# Recognition of a Bacteroidales acetyltransferase by a minibinder

A phenylalanine, set on a helix near an aspartate and a lysine, was the landmark of this binding site. The target was a Bacteroidales acetyltransferase from the family that includes N-acetylases of ribosomal proteins, and its partner was a helical minibinder of 78 residues. All structures and binding effects described here came from computation, not measurement.

Target sequence: MKQSYLTNERIYLRAVEPEDMDIMYEMENDPSMWDISNFTVPYSRYVLRQYIEGSQCDVFADKQLRLMIVSKSDHDILGTIDITDFVPLHSRGEVGIAVHKNYRRQGYATDALKLLCEYAFGFLSLKQLYAHVAVDNEVCLKLFASCGFTQCGLLKNWLQVEGCYKDAVLLQCLNPRK

Starting binder: GSVLLDALFSPEIAEKLREYVASVMEEYGPDNLNVIKMAIRVGLQRIAEQEGLPPDLFEDVTDEQVEEIARELREEFQ

Here is the predicted structure of the unmutated complex.
Amino acid sequence: MKQSYLTNERIYLRAVEPEDMDIMYEMENDPSMWDISNFTVPYSRYVLRQYIEGSQCDVFADKQLRLMIVSKSDHDILGTIDITDFVPLHSRGEVGIAVHKNYRRQGYATDALKLLCEYAFGFLSLKQLYAHVAVDNEVCLKLFASCGFTQCGLLKNWLQVEGCYKDAVLLQCLNPRK
Amino acid sequence: GSVLLDALFSPEIAEKLREYVASVMEEYGPDNLNVIKMAIRVGLQRIAEQEGLPPDLFEDVTDEQVEEIARELREEFQ
Repeated sequence: MKQSYLTNERIYLRAVEPEDMDIMYEMENDPSMWDISNFTVPYSRYVLRQYIEGSQCDVFADKQLRLMIVSKSDHDILGTIDITDFVPLHSRGEVGIAVHKNYRRQGYATDALKLLCEYAFGFLSLKQLYAHVAVDNEVCLKLFASCGFTQCGLLKNWLQVEGCYKDAVLLQCLNPRK
Repeated sequence: GSVLLDALFSPEIAEKLREYVASVMEEYGPDNLNVIKMAIRVGLQRIAEQEGLPPDLFEDVTDEQVEEIARELREEFQ
């Protein structure tokens, strides 16, 4: 029986669409609206518009993969999940995730991360996914741990936040079939 | 040519897949078979979306079939 990727009973993950412009713009310019993820590269409105118009949802063409997290019950946009650093020659990718603060504590981030892992390991056959998470982001650390990621390192002074540096935990999840 | 590719897909789909995979081999080189196999899977998914076909239309292509196509396309590229 064929496995359906990027969907479960509550959510599905889909390509960026032109109507997502406003939500993506808000996320890139007001990170207080979004929780869990460590998005650190805001884009200007002009750059974001070019990205959305040019996106093919094709990890080779885009060198990354951004997916919208969508509720099946009401089609609300719950957040985004990404492969942010696609390295096919070494069979790996970096994960980023952001869930809108109005939708947290309902398991959507966990659902999305599990779906992305299934796609990356089953469909793409990547050897691993990885992430870096600020040491004080306990919610995000617990999210990744619940999905099989384990710490493999500590990146000292990896993040600059308001002129101060903080460490990041390096996390990885190895493909169990590879 | 790829005998298996032409046996599994219409001429239009086969041509589009060849073009897609060739572009990946131009960027990353033809030596890494796993990259070529990944490009086949992504290329088929993209083609299905572009043609308005079911998004899971090609998910039953086996790993063995993908590997054979990858070897044939690498040979055509070289």

Each mutant of the binder was compared with the reference, the best design up to that point, beginning with the starting binder.

## Ala32, Ser39, Asn42 and Pro56

The first mutant had alanine in place of Asn32, serine in place of Ala39, asparagine in place of Val42 and proline in place of Asp56. Ala39 and Val42, on helix 3, had rested against target Phe60, while Asn32 and Asp56 had grazed target Leu89 and Lys2, respectively.

Were these mutations adopted, the target was predicted to be held far more weakly. No reliable binding arrangement emerged. Polar groups probably suited the phenyl ring poorly, although proline might also have disturbed helix 4.

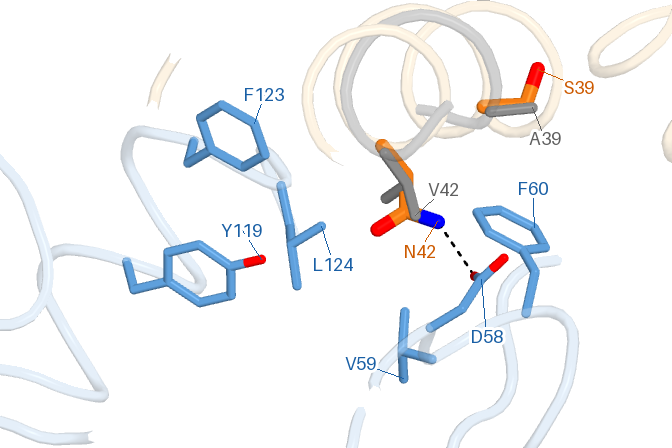
Asparagine in place of Val42 and serine in place of Ala39, with old side chains gray, new ones orange and target residues, including Phe60, blue. The close-ups each come from a single predicted structure, whose polar contacts are dashed; the text counts only contacts that most of the models share.

## Met20, Met28, Ile42 and Ala57

Methionine stood in place of both Tyr20 and Tyr28, isoleucine in place of Val42 and alanine in place of Leu57. On helix 2, Tyr20 had hydrogen-bonded to target Asp58, and Tyr28 had covered target Phe60, Pro88 and Leu89. Val42 had met the same phenylalanine; Leu57 had no regular partner.

The mutations severely compromised predicted affinity, leaving the binder's placement uncertain. Loss of two aromatic rings and a hydrogen bond was a plausible cause, but no mutation was isolated.

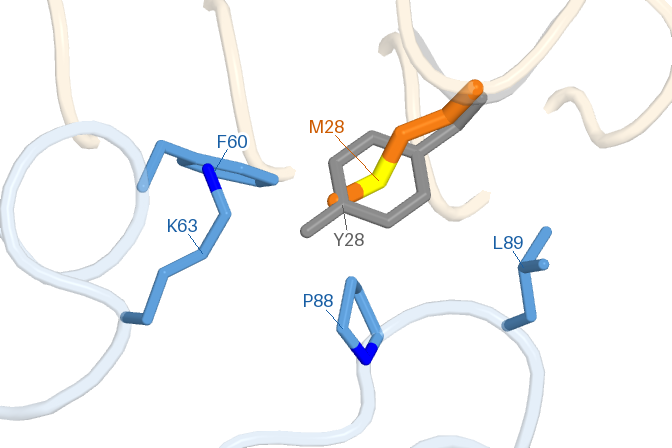
Methionine in place of Tyr28, overlaid on the reference pose beside target Phe60, Lys63, Pro88 and Leu89.

## Trp35 and Lys46

Helix 3 received tryptophan in place of Val35 and lysine in place of Arg46. The valine had lain against target Pro88 and Leu89. The arginine had formed a salt bridge with target Asp58 and a hydrogen bond with target Gln56.

Once both were introduced, the design became a much weaker binder in the model, with no convincing docked position. The indole may have been too bulky, or lysine unable to reproduce arginine's branched polar contacts.

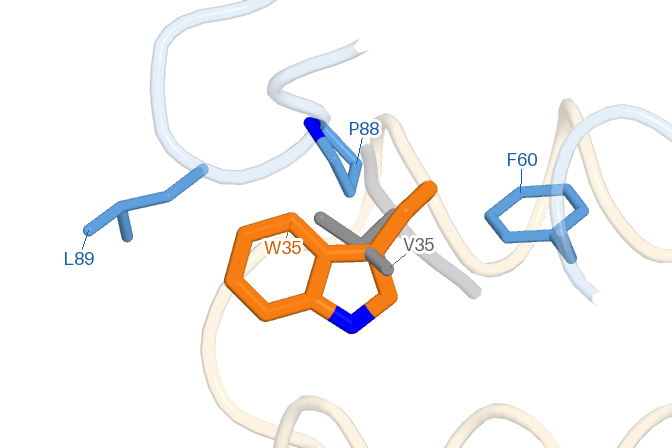
Tryptophan in place of Val35, with target Phe60, Pro88 and Leu89.

## Gln56 and Asp59

Helix 4 took glutamine in place of Asp56 and aspartate in place of Glu59. Both old residues had brushed target Lys2, and Glu59 also target Gln3 and Ser4.

Computed against the reference, the outcome was essentially flat for binding. Asp59 settled against target Gln3, which the new glutamine skimmed, suggesting an even exchange of peripheral contacts. The reference stayed unchanged.

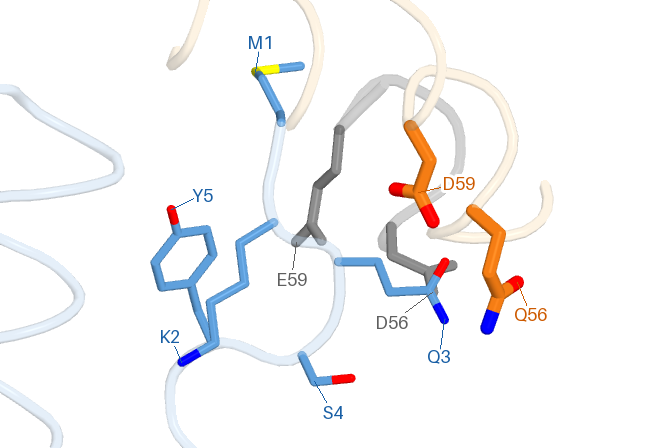
Aspartate in place of Glu59 and glutamine in place of Asp56, with target Met1 through Tyr5.

## Glu3, Ala56, Ile57 and Glu65

This mutant carried glutamate in place of both Val3 and Gln65, alanine in place of Asp56 and isoleucine in place of Leu57. Only Asp56 had reached the target, faintly, at its Lys2.

With these adopted, the target was expected to be held about equally tightly, and they were not kept. None of the new side chains engaged it consistently, which probably explained the indifference.

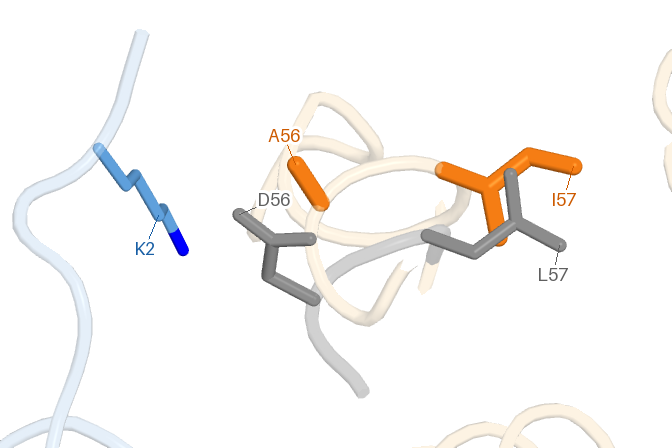
Alanine in place of Asp56 and isoleucine in place of Leu57, with target Lys2.

## Ser1 and Arg9

Serine went in place of Gly1, at the chain's start, and arginine in place of Phe9, on helix 1. Neither original had made lasting contact with the target.

The mutations boosted predicted affinity, and this mutant became the reference. Both positions remained outside the interface, so contacts did not explain the gain.

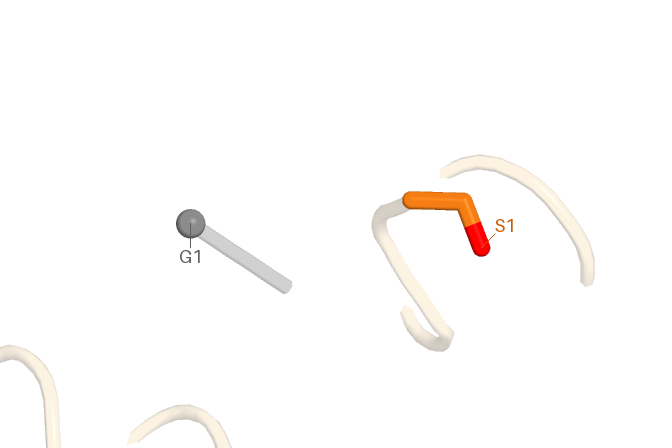
Serine in place of Gly1, with the old binder overlaid on the new pose and no target residue near enough to draw.

## Val13 and Lys55

Valine appeared in place of Ile13, which lay off the interface, and lysine in place of Pro55, which had grazed target Gln3.

Once these were introduced, the binder was predicted to be neither appreciably tighter nor weaker, and the reference stood. Neither new residue found a steady partner, so the proline's contact had apparently mattered little.

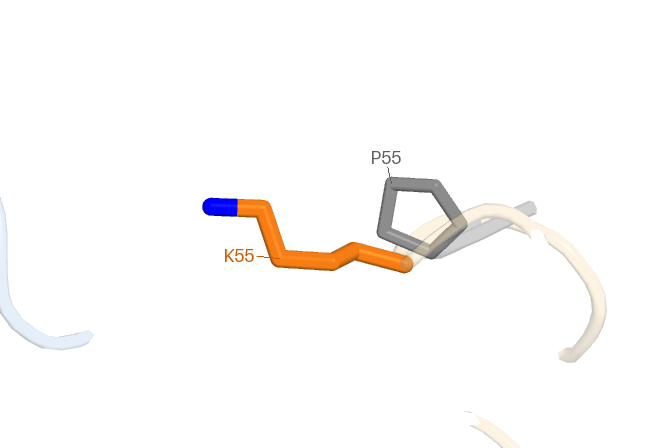
Lysine in place of Pro55, with no target residue near enough to draw.

## Arg23, Ile24, Gln34 and Tyr58

The mutations were arginine in place of Ser23, isoleucine in place of Val24, glutamine in place of Asn34 and tyrosine in place of Phe58. Val24 had pressed on target Phe60. Asn34 had skimmed target Lys178, Phe58 had brushed target Met1 and Gln3, and Ser23 had no consistent contact.

Computed against the reference, the outcome was positive for binding, and all four were carried forward. Their partners were unchanged, but binder Tyr28 gained a hydrogen bond to target Lys63. The larger isoleucine may have fitted the phenyl ring more snugly, though its share was not separable.

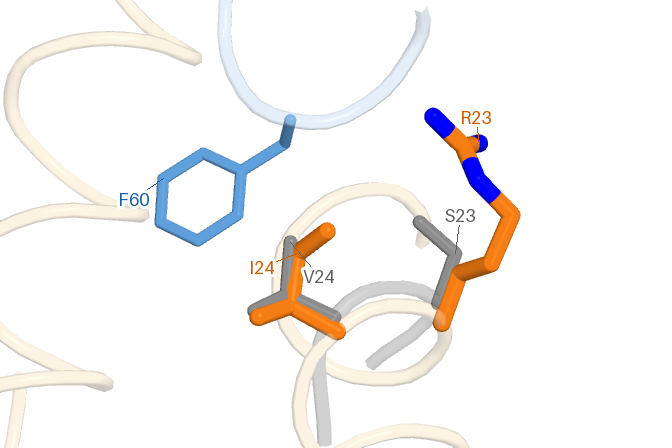
Isoleucine in place of Val24 and arginine in place of Ser23, with target Phe60.

## Leu36, Ala56, Val57 and Glu65

Leucine was put in place of Ile36, alanine in place of Asp56, valine in place of Leu57 and glutamate in place of Gln65. Only Asp56 had touched the target, lightly, at its Gln3.

On adoption of this set, the target was predicted to be held more tightly, making this the new reference. None of the four made steady contact, yet binder Gln45 now leaned on target Tyr119, and binder Tyr58 on target Phe123. Since Ala56 and Glu65 had appeared in a neutral mutant, Leu36 or Val57 may have adjusted how the helices sat.

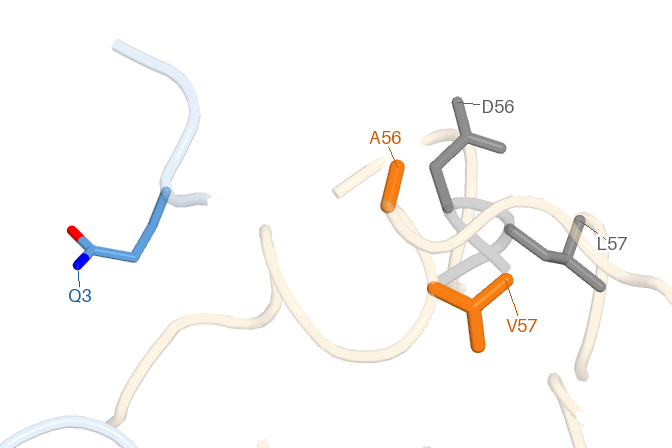
Alanine in place of Asp56 and valine in place of Leu57, with target Gln3.

## Val24, Phe45, Asn60 and Glu71

This mutant had valine in place of Ile24, phenylalanine in place of Gln45, asparagine in place of Asp60 and glutamate in place of Arg71. Gln45 had lain against target Tyr119 and Phe123, hydrogen-bonding to the tyrosine. Ile24 had met target Phe60, Asp60 had grazed target Lys2 and Gln3, and Arg71 had no partner.

The mutations sharply compromised modelled affinity. Val24 still met target Phe60 and Asn60 rested on target Lys2, but Phe45 merely brushed target Phe123. Losing the glutamine's hydrogen bond and fit probably contributed.

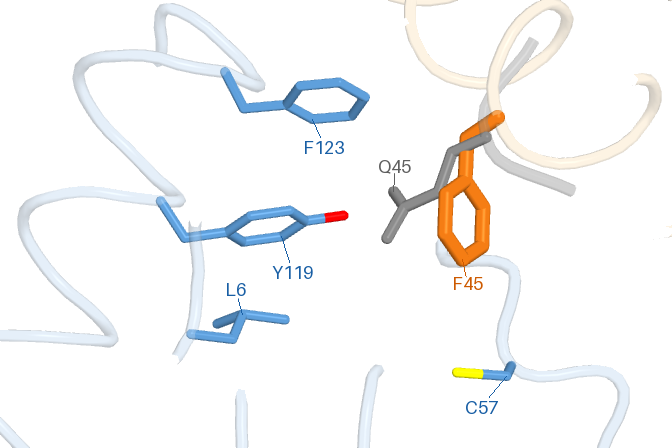
Phenylalanine in place of Gln45, with target Leu6, Cys57, Tyr119 and Phe123.

## Leu39, Asp42, Leu58 and Leu59

Leucine stood in place of Ala39, Tyr58 and Glu59, and aspartate in place of Val42. Ala39 and Val42 had flanked target Phe60, and Tyr58 had met target Phe123. Glu59 had lain along target Gln3 and hydrogen-bonded to the backbone of target Tyr5.

Once these were introduced, the design became a far weaker predicted binder and could not be placed reliably. Burying a carboxylate beside the phenyl ring was probably costly, and Leu39 may have added crowding.

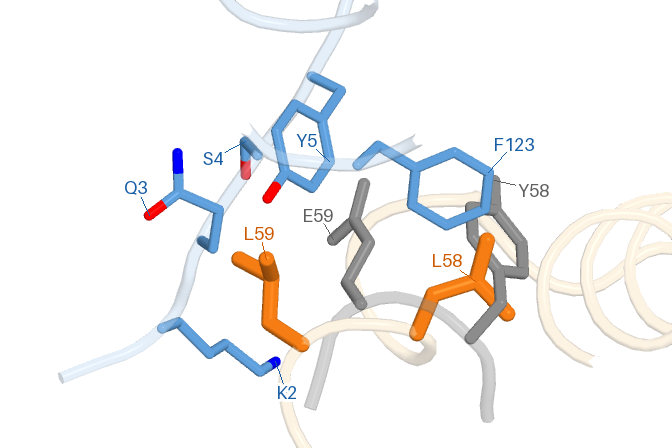
Leucine in place of Glu59 and Tyr58, overlaid on the reference pose beside target Gln3, Tyr5 and Phe123.

## Val24 and Trp28

Helix 2 received valine in place of Ile24 and tryptophan in place of Tyr28. Both originals had touched target Phe60, and the tyrosine also target Pro88 and Leu89.

Computed against the reference, the outcome was negative for binding. Both positions still met target Phe60, but Trp28 exchanged target Leu89 for target Lys63, leaving the leucine to binder Asn32. A poorer fit of the indole, the smaller valine or both could have been responsible.

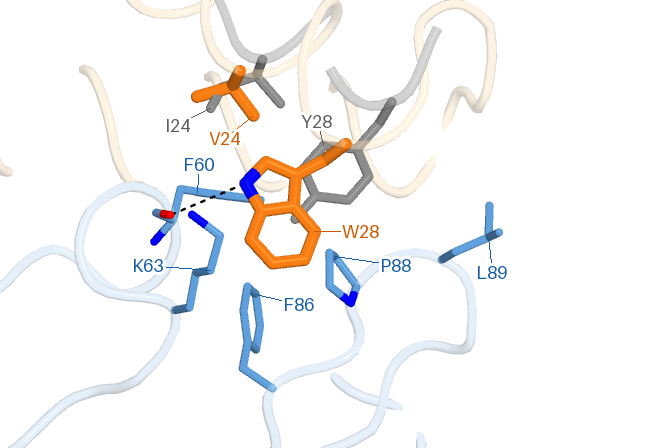
Tryptophan in place of Tyr28 and valine in place of Ile24, with target Phe60, Lys63, Pro88 and Leu89.

## Lys27, Ser42, Ala45 and Phe58

Lysine went in place of Glu27, serine in place of Val42, alanine in place of Gln45 and phenylalanine in place of Tyr58. Glu27 had formed a salt bridge with target Lys63. Val42 had met target Phe60, Gln45 target Tyr119, and both Gln45 and Tyr58 target Phe123.

Were these adopted, the target was expected to be held much more weakly. Lys27 faced a like charge, Ala45 and Phe58 made only glancing contacts, and binder Met38 shifted off target Leu124. Ser42 gained hydrogen bonds to target Asp58 and the backbone of target Val59, apparently too little to offset repulsion and looser packing.

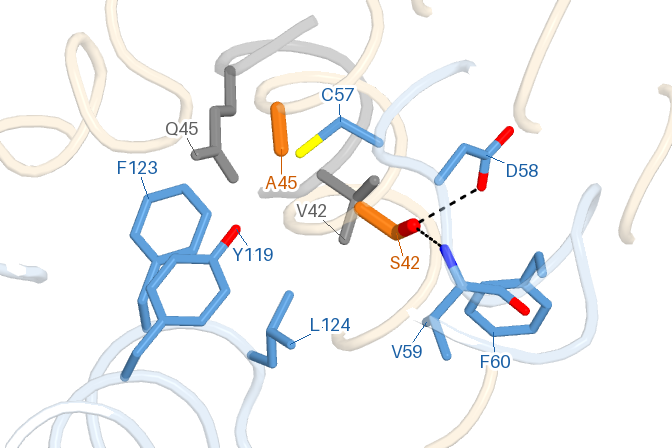
Serine in place of Val42 and alanine in place of Gln45, with target Asp58, Val59, Phe60, Tyr119 and Phe123.

## Ser23, Met45, Asp54 and Phe58

This mutant carried serine in place of Arg23, methionine in place of Gln45, aspartate in place of Pro54 and phenylalanine in place of Tyr58. Only Gln45 and Tyr58 had held steady contacts, both with target Phe123 and the glutamine also with target Tyr119.

The mutations compromised predicted affinity. Met45 retained target Phe123 but lost target Tyr119, and Phe58 disengaged. Nonpolar bulk seemed an incomplete substitute for the amide, although the other mutations could have contributed.

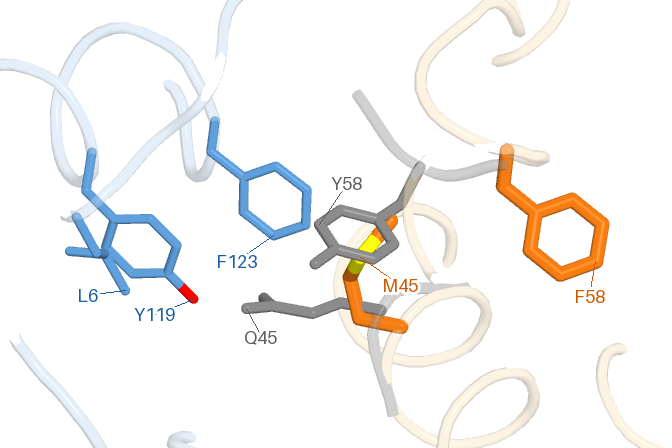
Methionine in place of Gln45 and phenylalanine in place of Tyr58, with target Leu6, Tyr119 and Phe123.

## Phe28, Phe34, Arg38 and His58

Phenylalanine stood in place of both Tyr28 and Gln34, arginine in place of Met38 and histidine in place of Tyr58. Met38 had nestled among target Phe60, Phe86, Pro88, Leu124 and Leu126. Tyr28 had covered target Phe60, Pro88 and Leu89, Gln34 had grazed target Lys178, and Tyr58 had met target Phe123.

Once these were introduced, the modelled binder became far weaker, with no dependable bound arrangement. A charge in methionine's hydrophobic pocket was the likeliest cause, though it was not tested alone.

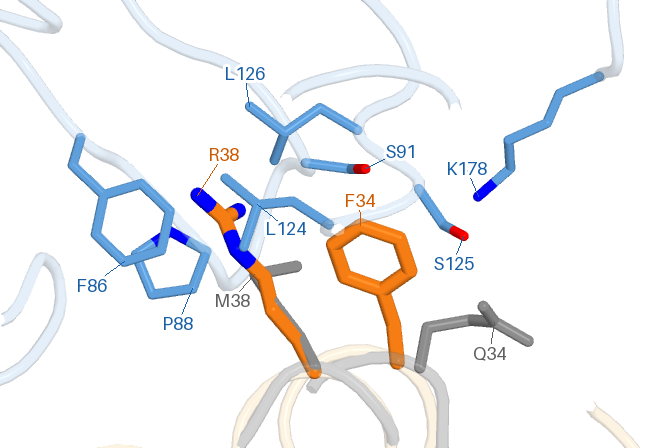
Arginine in place of Met38 and phenylalanine in place of Gln34, overlaid on the reference pose beside target Phe86, Pro88, Leu124, Leu126 and Lys178.

## The resulting design and the site's preferences

The best design was the mutant that added Leu36, Ala56, Val57 and Glu65 to the previously retained Ser1, Arg9, Arg23, Ile24, Gln34 and Tyr58. It was predicted to bind far better than the starting binder, through a confidently modelled interface.

Final binder: SSVLLDALRSPEIAEKLREYVARIMEEYGPDNLQVLKMAIRVGLQRIAEQEGLPPAVYEDVTDEEVEEIARELREEFQ

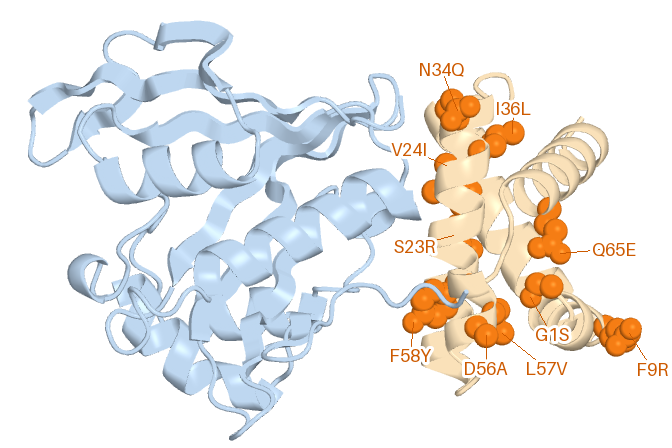
The final complex, with the target pale blue, the binder pale orange and side chains that differ from the start as orange spheres.

The predictions favored a nonpolar collar around target Phe60: isoleucine at binder position 24, tyrosine at 28, compact side chains at 35, 39 and 42, and methionine at 38 reaching into the adjoining pocket. Around it they favored complementary partners, with binder Tyr20 and Arg46 at target Asp58, binder Glu27 opposite target Lys63, binder Gln45 hydrogen-bonded to target Tyr119, and binder Arg41 and Tyr58 against target Phe123. Binder Glu59 met the target's N-terminal segment, where some variation was tolerated.

Because mutations came in groups, these preferences remained inferences, and some gains arose away from the interface. The predictions disfavored mutants that put polarity, charge or much greater bulk into the collar, set a positive charge opposite target Lys63, or removed the amide at binder position 45.